# Designing an antibody against a Lachnospiraceae HPr domain-containing protein

A phenylalanine on a helix, just past a lysine and a serine, is the most distinctive residue of this site on an HPr domain-containing protein from Lachnospiraceae.

Target sequence: METVKISIPDSEAVNDFVNKTSSFSFDLNLGRGSRIVDAKSFLGVLFLGIGNVCDLSAPKEYMHLVEEKLGEYVVKSASKAS

Starting antibody Fv: VH: EVQLVESGGGLVQPGGSLRLSCAASGFTSGPYIMNWVRQAPGKGLEWVSYILTPINNIYYADSVKGRFTISRDNAKNSLYLQMNSLRAEDTAVYYCARLELGDDTAGIKEHWGQGTLVTVSS VL: DIQLTQSPSSLSASVGDRVTITCQASQDVGIELNWYQQKPGKAPKLLIYDARYLTTGVPSRFSGSGSGTDFTFTISSLQPEDIATYYCQQTSINPPFTFGGGTKVEIK

All structures and binding outcomes described here are computed, and none is measured. Numbering runs sequentially along each chain and follows no antibody scheme. Each variant is compared with the best design so far, called the parent.

1. What happens with heavy-chain P31→E in CDR-H1, plus E100→D and D104→E in CDR-H3? The combination is predicted to be damaging, so the starting design stays the parent. The swaps add one acid and resize two others, but neither design can be placed reliably on the target, so contacts offer no explanation.

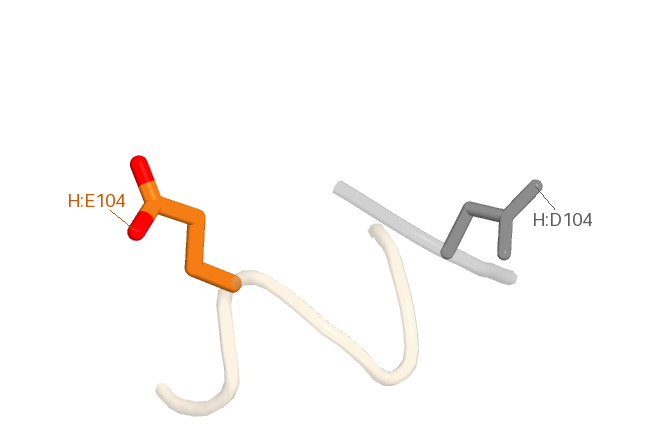
Heavy-chain D104→E is shown with the old binder laid onto the new pose, old side chain gray and new orange; target residues, blue in close-ups, are too distant to appear. Each close-up shows one of several predicted models, with close polar atoms joined by dashes; the text goes by what most predictions agree on, which may be fewer bonds.

2. Does light-chain I93→W in CDR-L3 make a difference? It is predicted to be tolerated, with no clear change, and is not kept. Tryptophan offers a much broader surface than isoleucine, but the binding geometry remains uncertain.

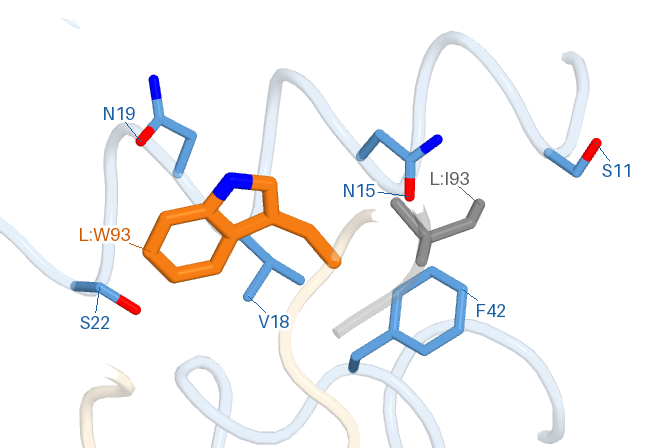
Light-chain I93→W is shown with target S11, N15, V18, N19, S22 and F42.

3. How does heavy-chain L101→Y in CDR-H3 fare? This swap is predicted to be damaging, and leucine stays. The position may suit an aliphatic side chain better than a hydroxyl-bearing ring, although there is no dependable pose to show why.

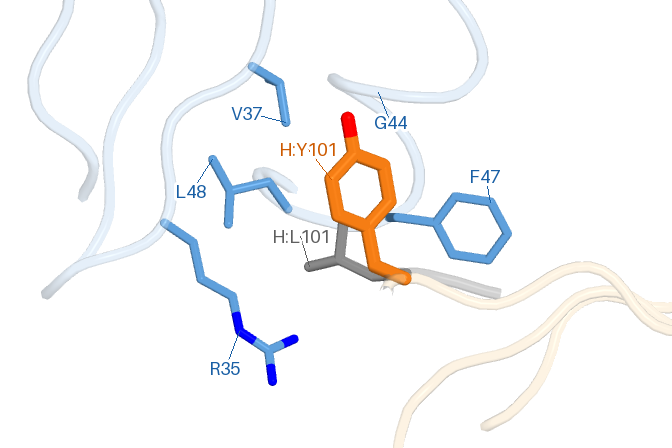
Heavy-chain L101→Y is shown with target R35, V37, G44, F47 and L48.

4. What does heavy-chain D104→S do? Serine is predicted to be tolerated, about level with aspartate, and the parent is unchanged. Losing this CDR-H3 charge seems to matter little while the antibody has no settled position on the target.

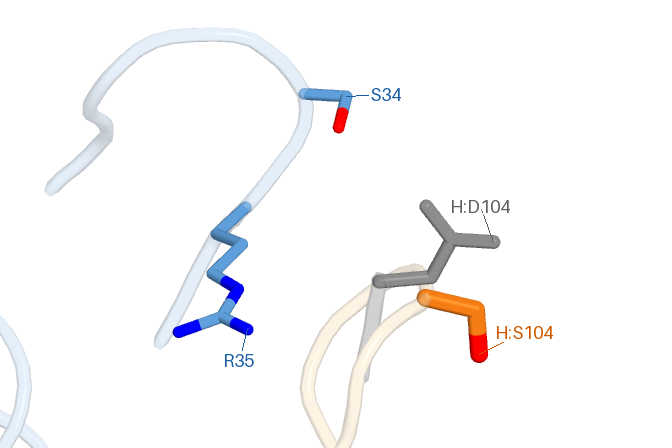
Heavy-chain D104→S is shown with target S34 and R35.

5. What follows from light-chain E32→L in CDR-L1? The swap is predicted to be advantageous and becomes part of the parent. The complex now has a well-defined pose, with the leucine resting against target F42. A hydrocarbon side chain probably suits that ring better than a carboxylate, which is costly to remove from water.

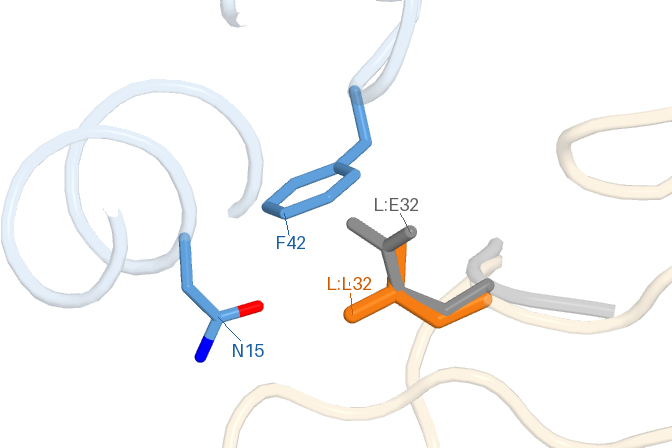
Light-chain E32→L is shown with target N15 and F42, the old binder laid onto the new pose.

6. Does heavy-chain D103→E in CDR-H3 change anything? It is predicted to be advantageous and is carried forward. Either acid only grazes target R35, so there is no new salt bridge to credit. Elsewhere, light-chain I93 comes to lie against target F42, which suggests that the benefit may be indirect.

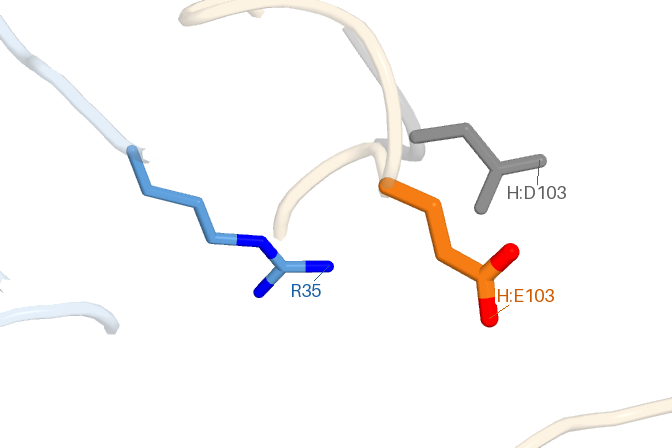
Heavy-chain D103→E is shown with target R35.

7. What comes of combining heavy-chain L101→M with light-chain G30→R and I93→P? Together they are predicted to be damaging, and the parent stands. Methionine keeps leucine's contacts with target R35, F47 and L48. The arginine replaces a glycine that had no stable partner and brings a positive charge near target K40, while proline gives up isoleucine's packing against target S11, E12, N15 and F42. The pose also shifts, separating light-chain I31 from target V18 and costing light-chain D50 its packing against target S41 and L43. Repulsion and lost packing are both plausible causes, but neither is isolated.

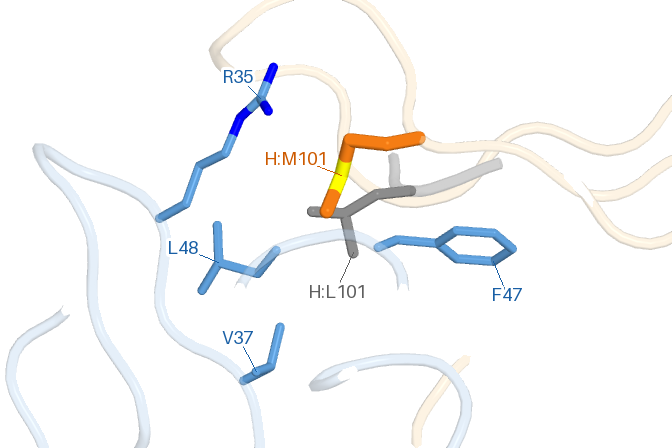
Heavy-chain L101→M is shown with target R35, V37, F47 and L48.

8. How does heavy-chain I55→R fare alongside light-chain Y53→H and N94→D? The set is predicted to be severely damaging and is dropped. In the parent, light-chain Y53 in CDR-L2 hydrogen-bonds to target D38 and lies against both it and target S41. Heavy-chain I55 just brushes target I50, and light-chain N94 has no lasting contact. The variant has no reliable pose, so the loss of the tyrosine's interactions is only one possible explanation.

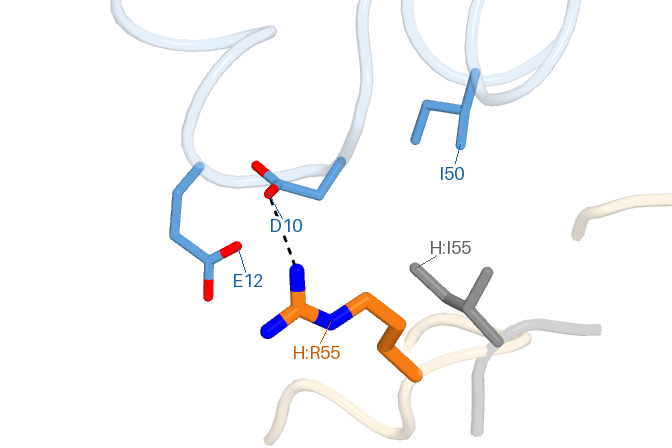
Heavy-chain I55→R is shown with target D10, E12 and I50.

9. What about heavy-chain P31→V with light-chain G30→R and L32→W? This variant is predicted to be strongly advantageous, and all three swaps enter the parent. Valine packs against target F47, which proline hardly reached. The arginine hydrogen-bonds to target N19 and leans on target S22, where glycine held no contact. Tryptophan keeps leucine's partner, target F42, adds target V18 and S41, and hydrogen-bonds to the backbone of target K40. Its broad ring and NH group seem suited to this partly polar patch. Around the swaps, target L43 exchanges light-chain Y49 for heavy-chain L99 and light-chain T91, light-chain I31 moves from target V18 to K40, and light-chain D50 loses a hydrogen bond to the target F42 backbone. No single swap can claim the gain.

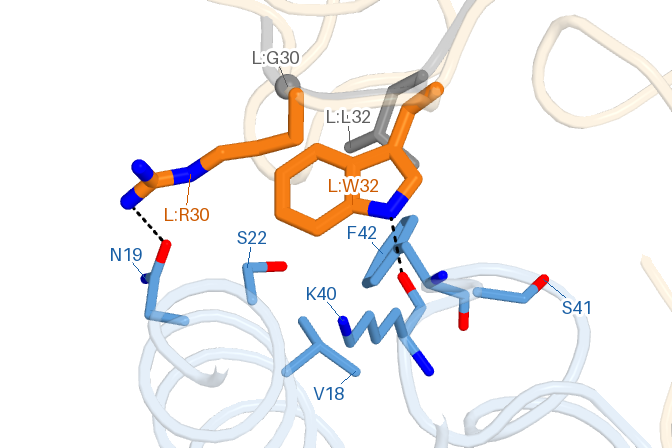
Light-chain L32→W and G30→R are shown with target V18, N19, S22, K40, S41 and F42, the old binder laid onto the new pose.

10. What is the effect of heavy-chain P54→Y in CDR-H2? It is predicted to be severely damaging, so proline remains. Tyrosine reaches target I50 where proline had no steady partner, and heavy-chain I33 and light-chain I93 pick up target L46 and N19, respectively. However, heavy-chain L99 leaves target L43, heavy-chain L101 leaves target V37, and heavy-chain D104 loses its hydrogen bond to target S34. Proline may hold a loop shape that lets CDR-H3 seat properly.

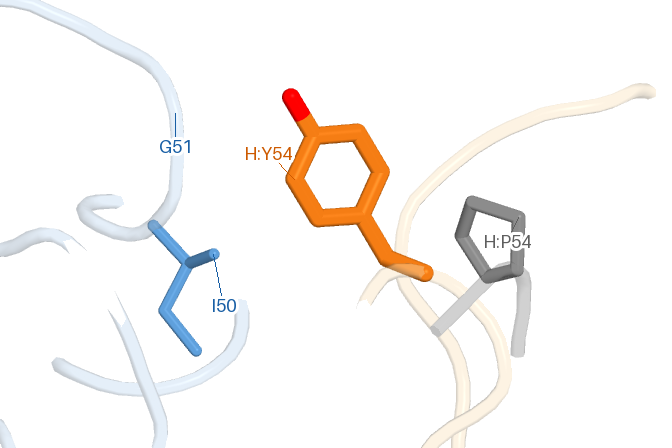
Heavy-chain P54→Y is shown with target I50 and G51.

11. Where do heavy-chain N56→G, L101→M and A106→S lead? The trio is predicted to be highly damaging and is set aside. Heavy-chain position 56 has no regular contact before or after. Methionine retains target F47 and L48 but loses R35 and V37, while serine adds a hydrogen bond to the target I36 backbone. Despite a few other gains, heavy-chain L99 loses target L43, heavy-chain D104 its bond to target S34, and light-chain W32 its packing against target S41. Branched leucine may fit better than flexible methionine, though the new glycine could also loosen CDR-H2.

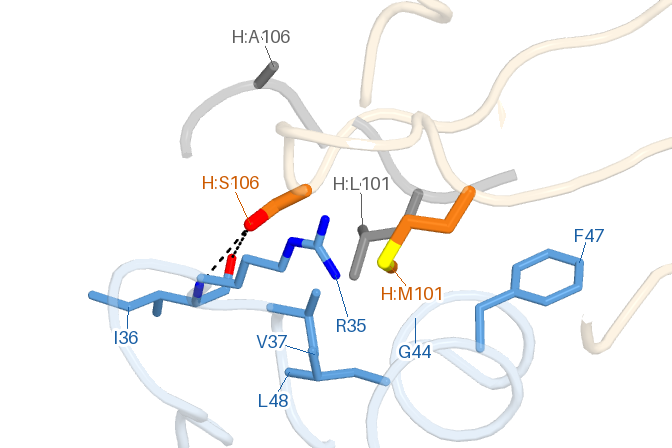
Heavy-chain L101→M and A106→S are shown with target R35, I36, V37, G44, F47 and L48.

12. How does the design respond to heavy-chain T105→D with light-chain V29→I and I93→P? These swaps are predicted to be advantageous and make the new parent. Aspartate trades threonine's packing against target I36 for a glancing touch on S34, and light-chain position 29 still has no firm contact. Proline keeps target N15 and F42 but loses V18, and light-chain R30 loses its bond to target N19. These contacts do not explain the improvement. The same proline appears in damaging variant 7, so its value may depend on its surroundings.

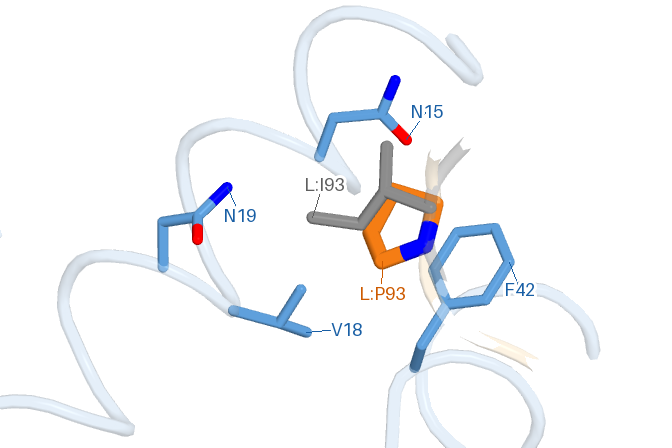
Light-chain I93→P is shown with target N15, V18, N19 and F42.

13. Do heavy-chain N57→Q, E100→F and E103→Y alter the picture? They are predicted to be damaging, and none is kept. Glutamine preserves the hydrogen bond to target S11, and the two rings only skim target F47 and R35, as the glutamates did. A few contacts appear elsewhere, including heavy-chain V31 against target I50, but heavy-chain D104 loses its bond to target S34. That loss may contribute, as may replacing soluble acids with rings that find little to cover.

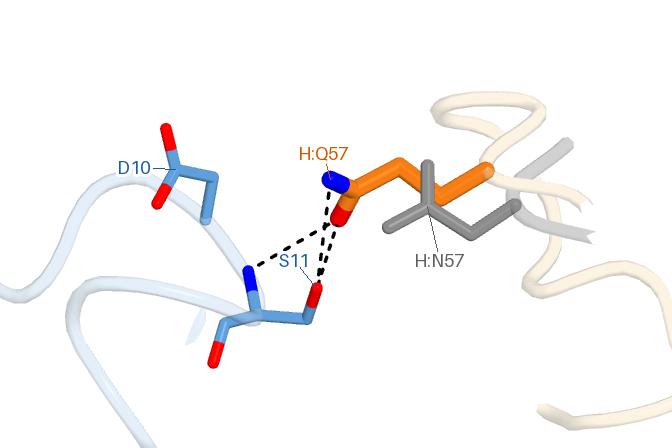
Heavy-chain N57→Q is shown with target D10 and S11.

14. What results from heavy-chain Y32→L, D104→Y and I108→L? The variant is predicted to be severely damaging, leaving the parent in place. Heavy-chain position 32 still grazes target F47, and position 108 still packs against target L43 and F47. Tyrosine gives up aspartate's hydrogen bond and packing with target S34 for a faint contact with R35. Although the light chain gains some contacts, its W32 loses target S41, and heavy-chain L101 loses target V37 and L48. A disturbed CDR-H3 fit is a reasonable guess, with blame unassigned among the swaps.

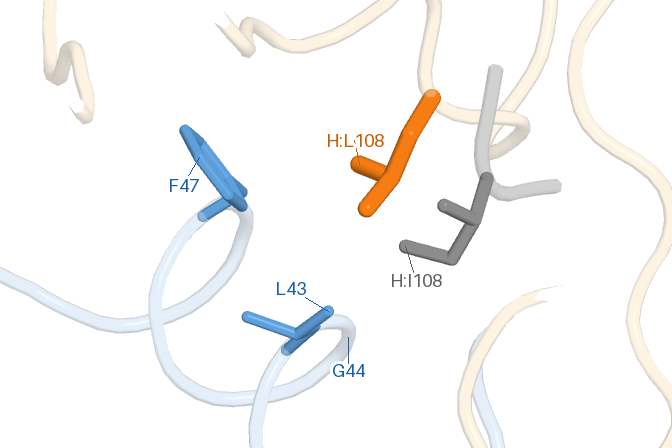
Heavy-chain I108→L is shown with target L43, G44 and F47.

15. What do heavy-chain V31→F and D104→E do together with light-chain S92→L? The combination is predicted to be highly damaging and is not adopted. Phenylalanine extends valine's contact with target F47 to L46 and I50, and leucine settles against target F42, which serine scarcely met. Glutamate, however, loses the bond to target S34 and only brushes R35. Alongside other light-chain gains, heavy-chain L99 and L101 lose target L43 and V37, respectively, and light-chain W32 loses target S41. The added bulk may displace more useful contacts than it creates.

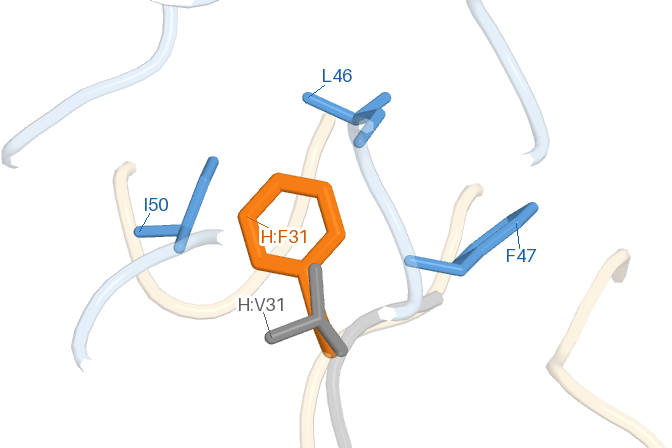
Heavy-chain V31→F is shown with target L46, F47 and I50.

The best design overall is variant 12, predicted to be far better than the start. It differs by heavy-chain P31→V, D103→E and T105→D, and light-chain V29→I, G30→R, E32→W and I93→P.

Final sequence: VH: EVQLVESGGGLVQPGGSLRLSCAASGFTSGVYIMNWVRQAPGKGLEWVSYILTPINNIYYADSVKGRFTISRDNAKNSLYLQMNSLRAEDTAVYYCARLELGEDDAGIKEHWGQGTLVTVSS VL: DIQLTQSPSSLSASVGDRVTITCQASQDIRIWLNWYQQKPGKAPKLLIYDARYLTTGVPSRFSGSGSGTDFTFTISSLQPEDIATYYCQQTSPNPPFTFGGGTKVEIK

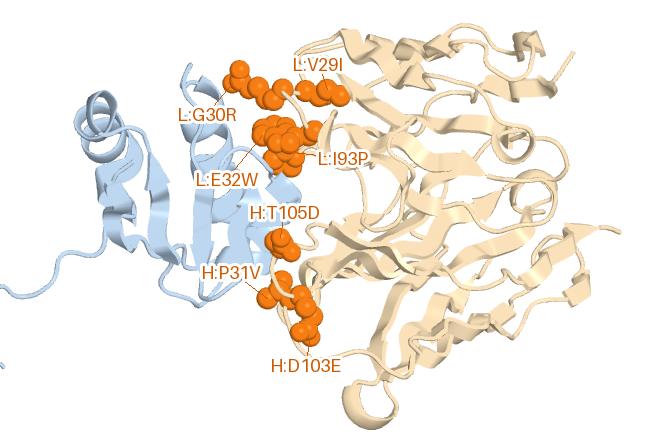
The whole final complex is shown with the target pale blue, the binder pale orange and side chains that differ from the start as orange spheres.

The predictions favor hydrophobic cover for the target helix carrying F42, L43 and F47. Light-chain W32 and P93 meet target F42, and replacing the acid at light-chain 32 with a nonpolar residue helps on its own. Aliphatic heavy-chain V31, I33, L99, L101 and I108 surround target F47, with L99 and I108 also covering target L43. Heavy-chain L52 and I55 extend this surface to target L46 and I50.

Around that core, the predictions favor matched polar partners: heavy-chain D104 for target S34, the heavy-chain G102 backbone for target R35, heavy-chain N57 for target S11, and light-chain D50 for target S41. Target D38 takes a salt bridge from light-chain R52 and a hydrogen bond from light-chain Y53.

They disfavor tyrosine in place of heavy-chain P54 or L101 and, less certainly, methionine at heavy-chain 101 or larger residues at 104, which appear only in combined swaps. Above all, they favor keeping CDR-H3 seated against target S34, V37 and L43 over adding contacts at its expense.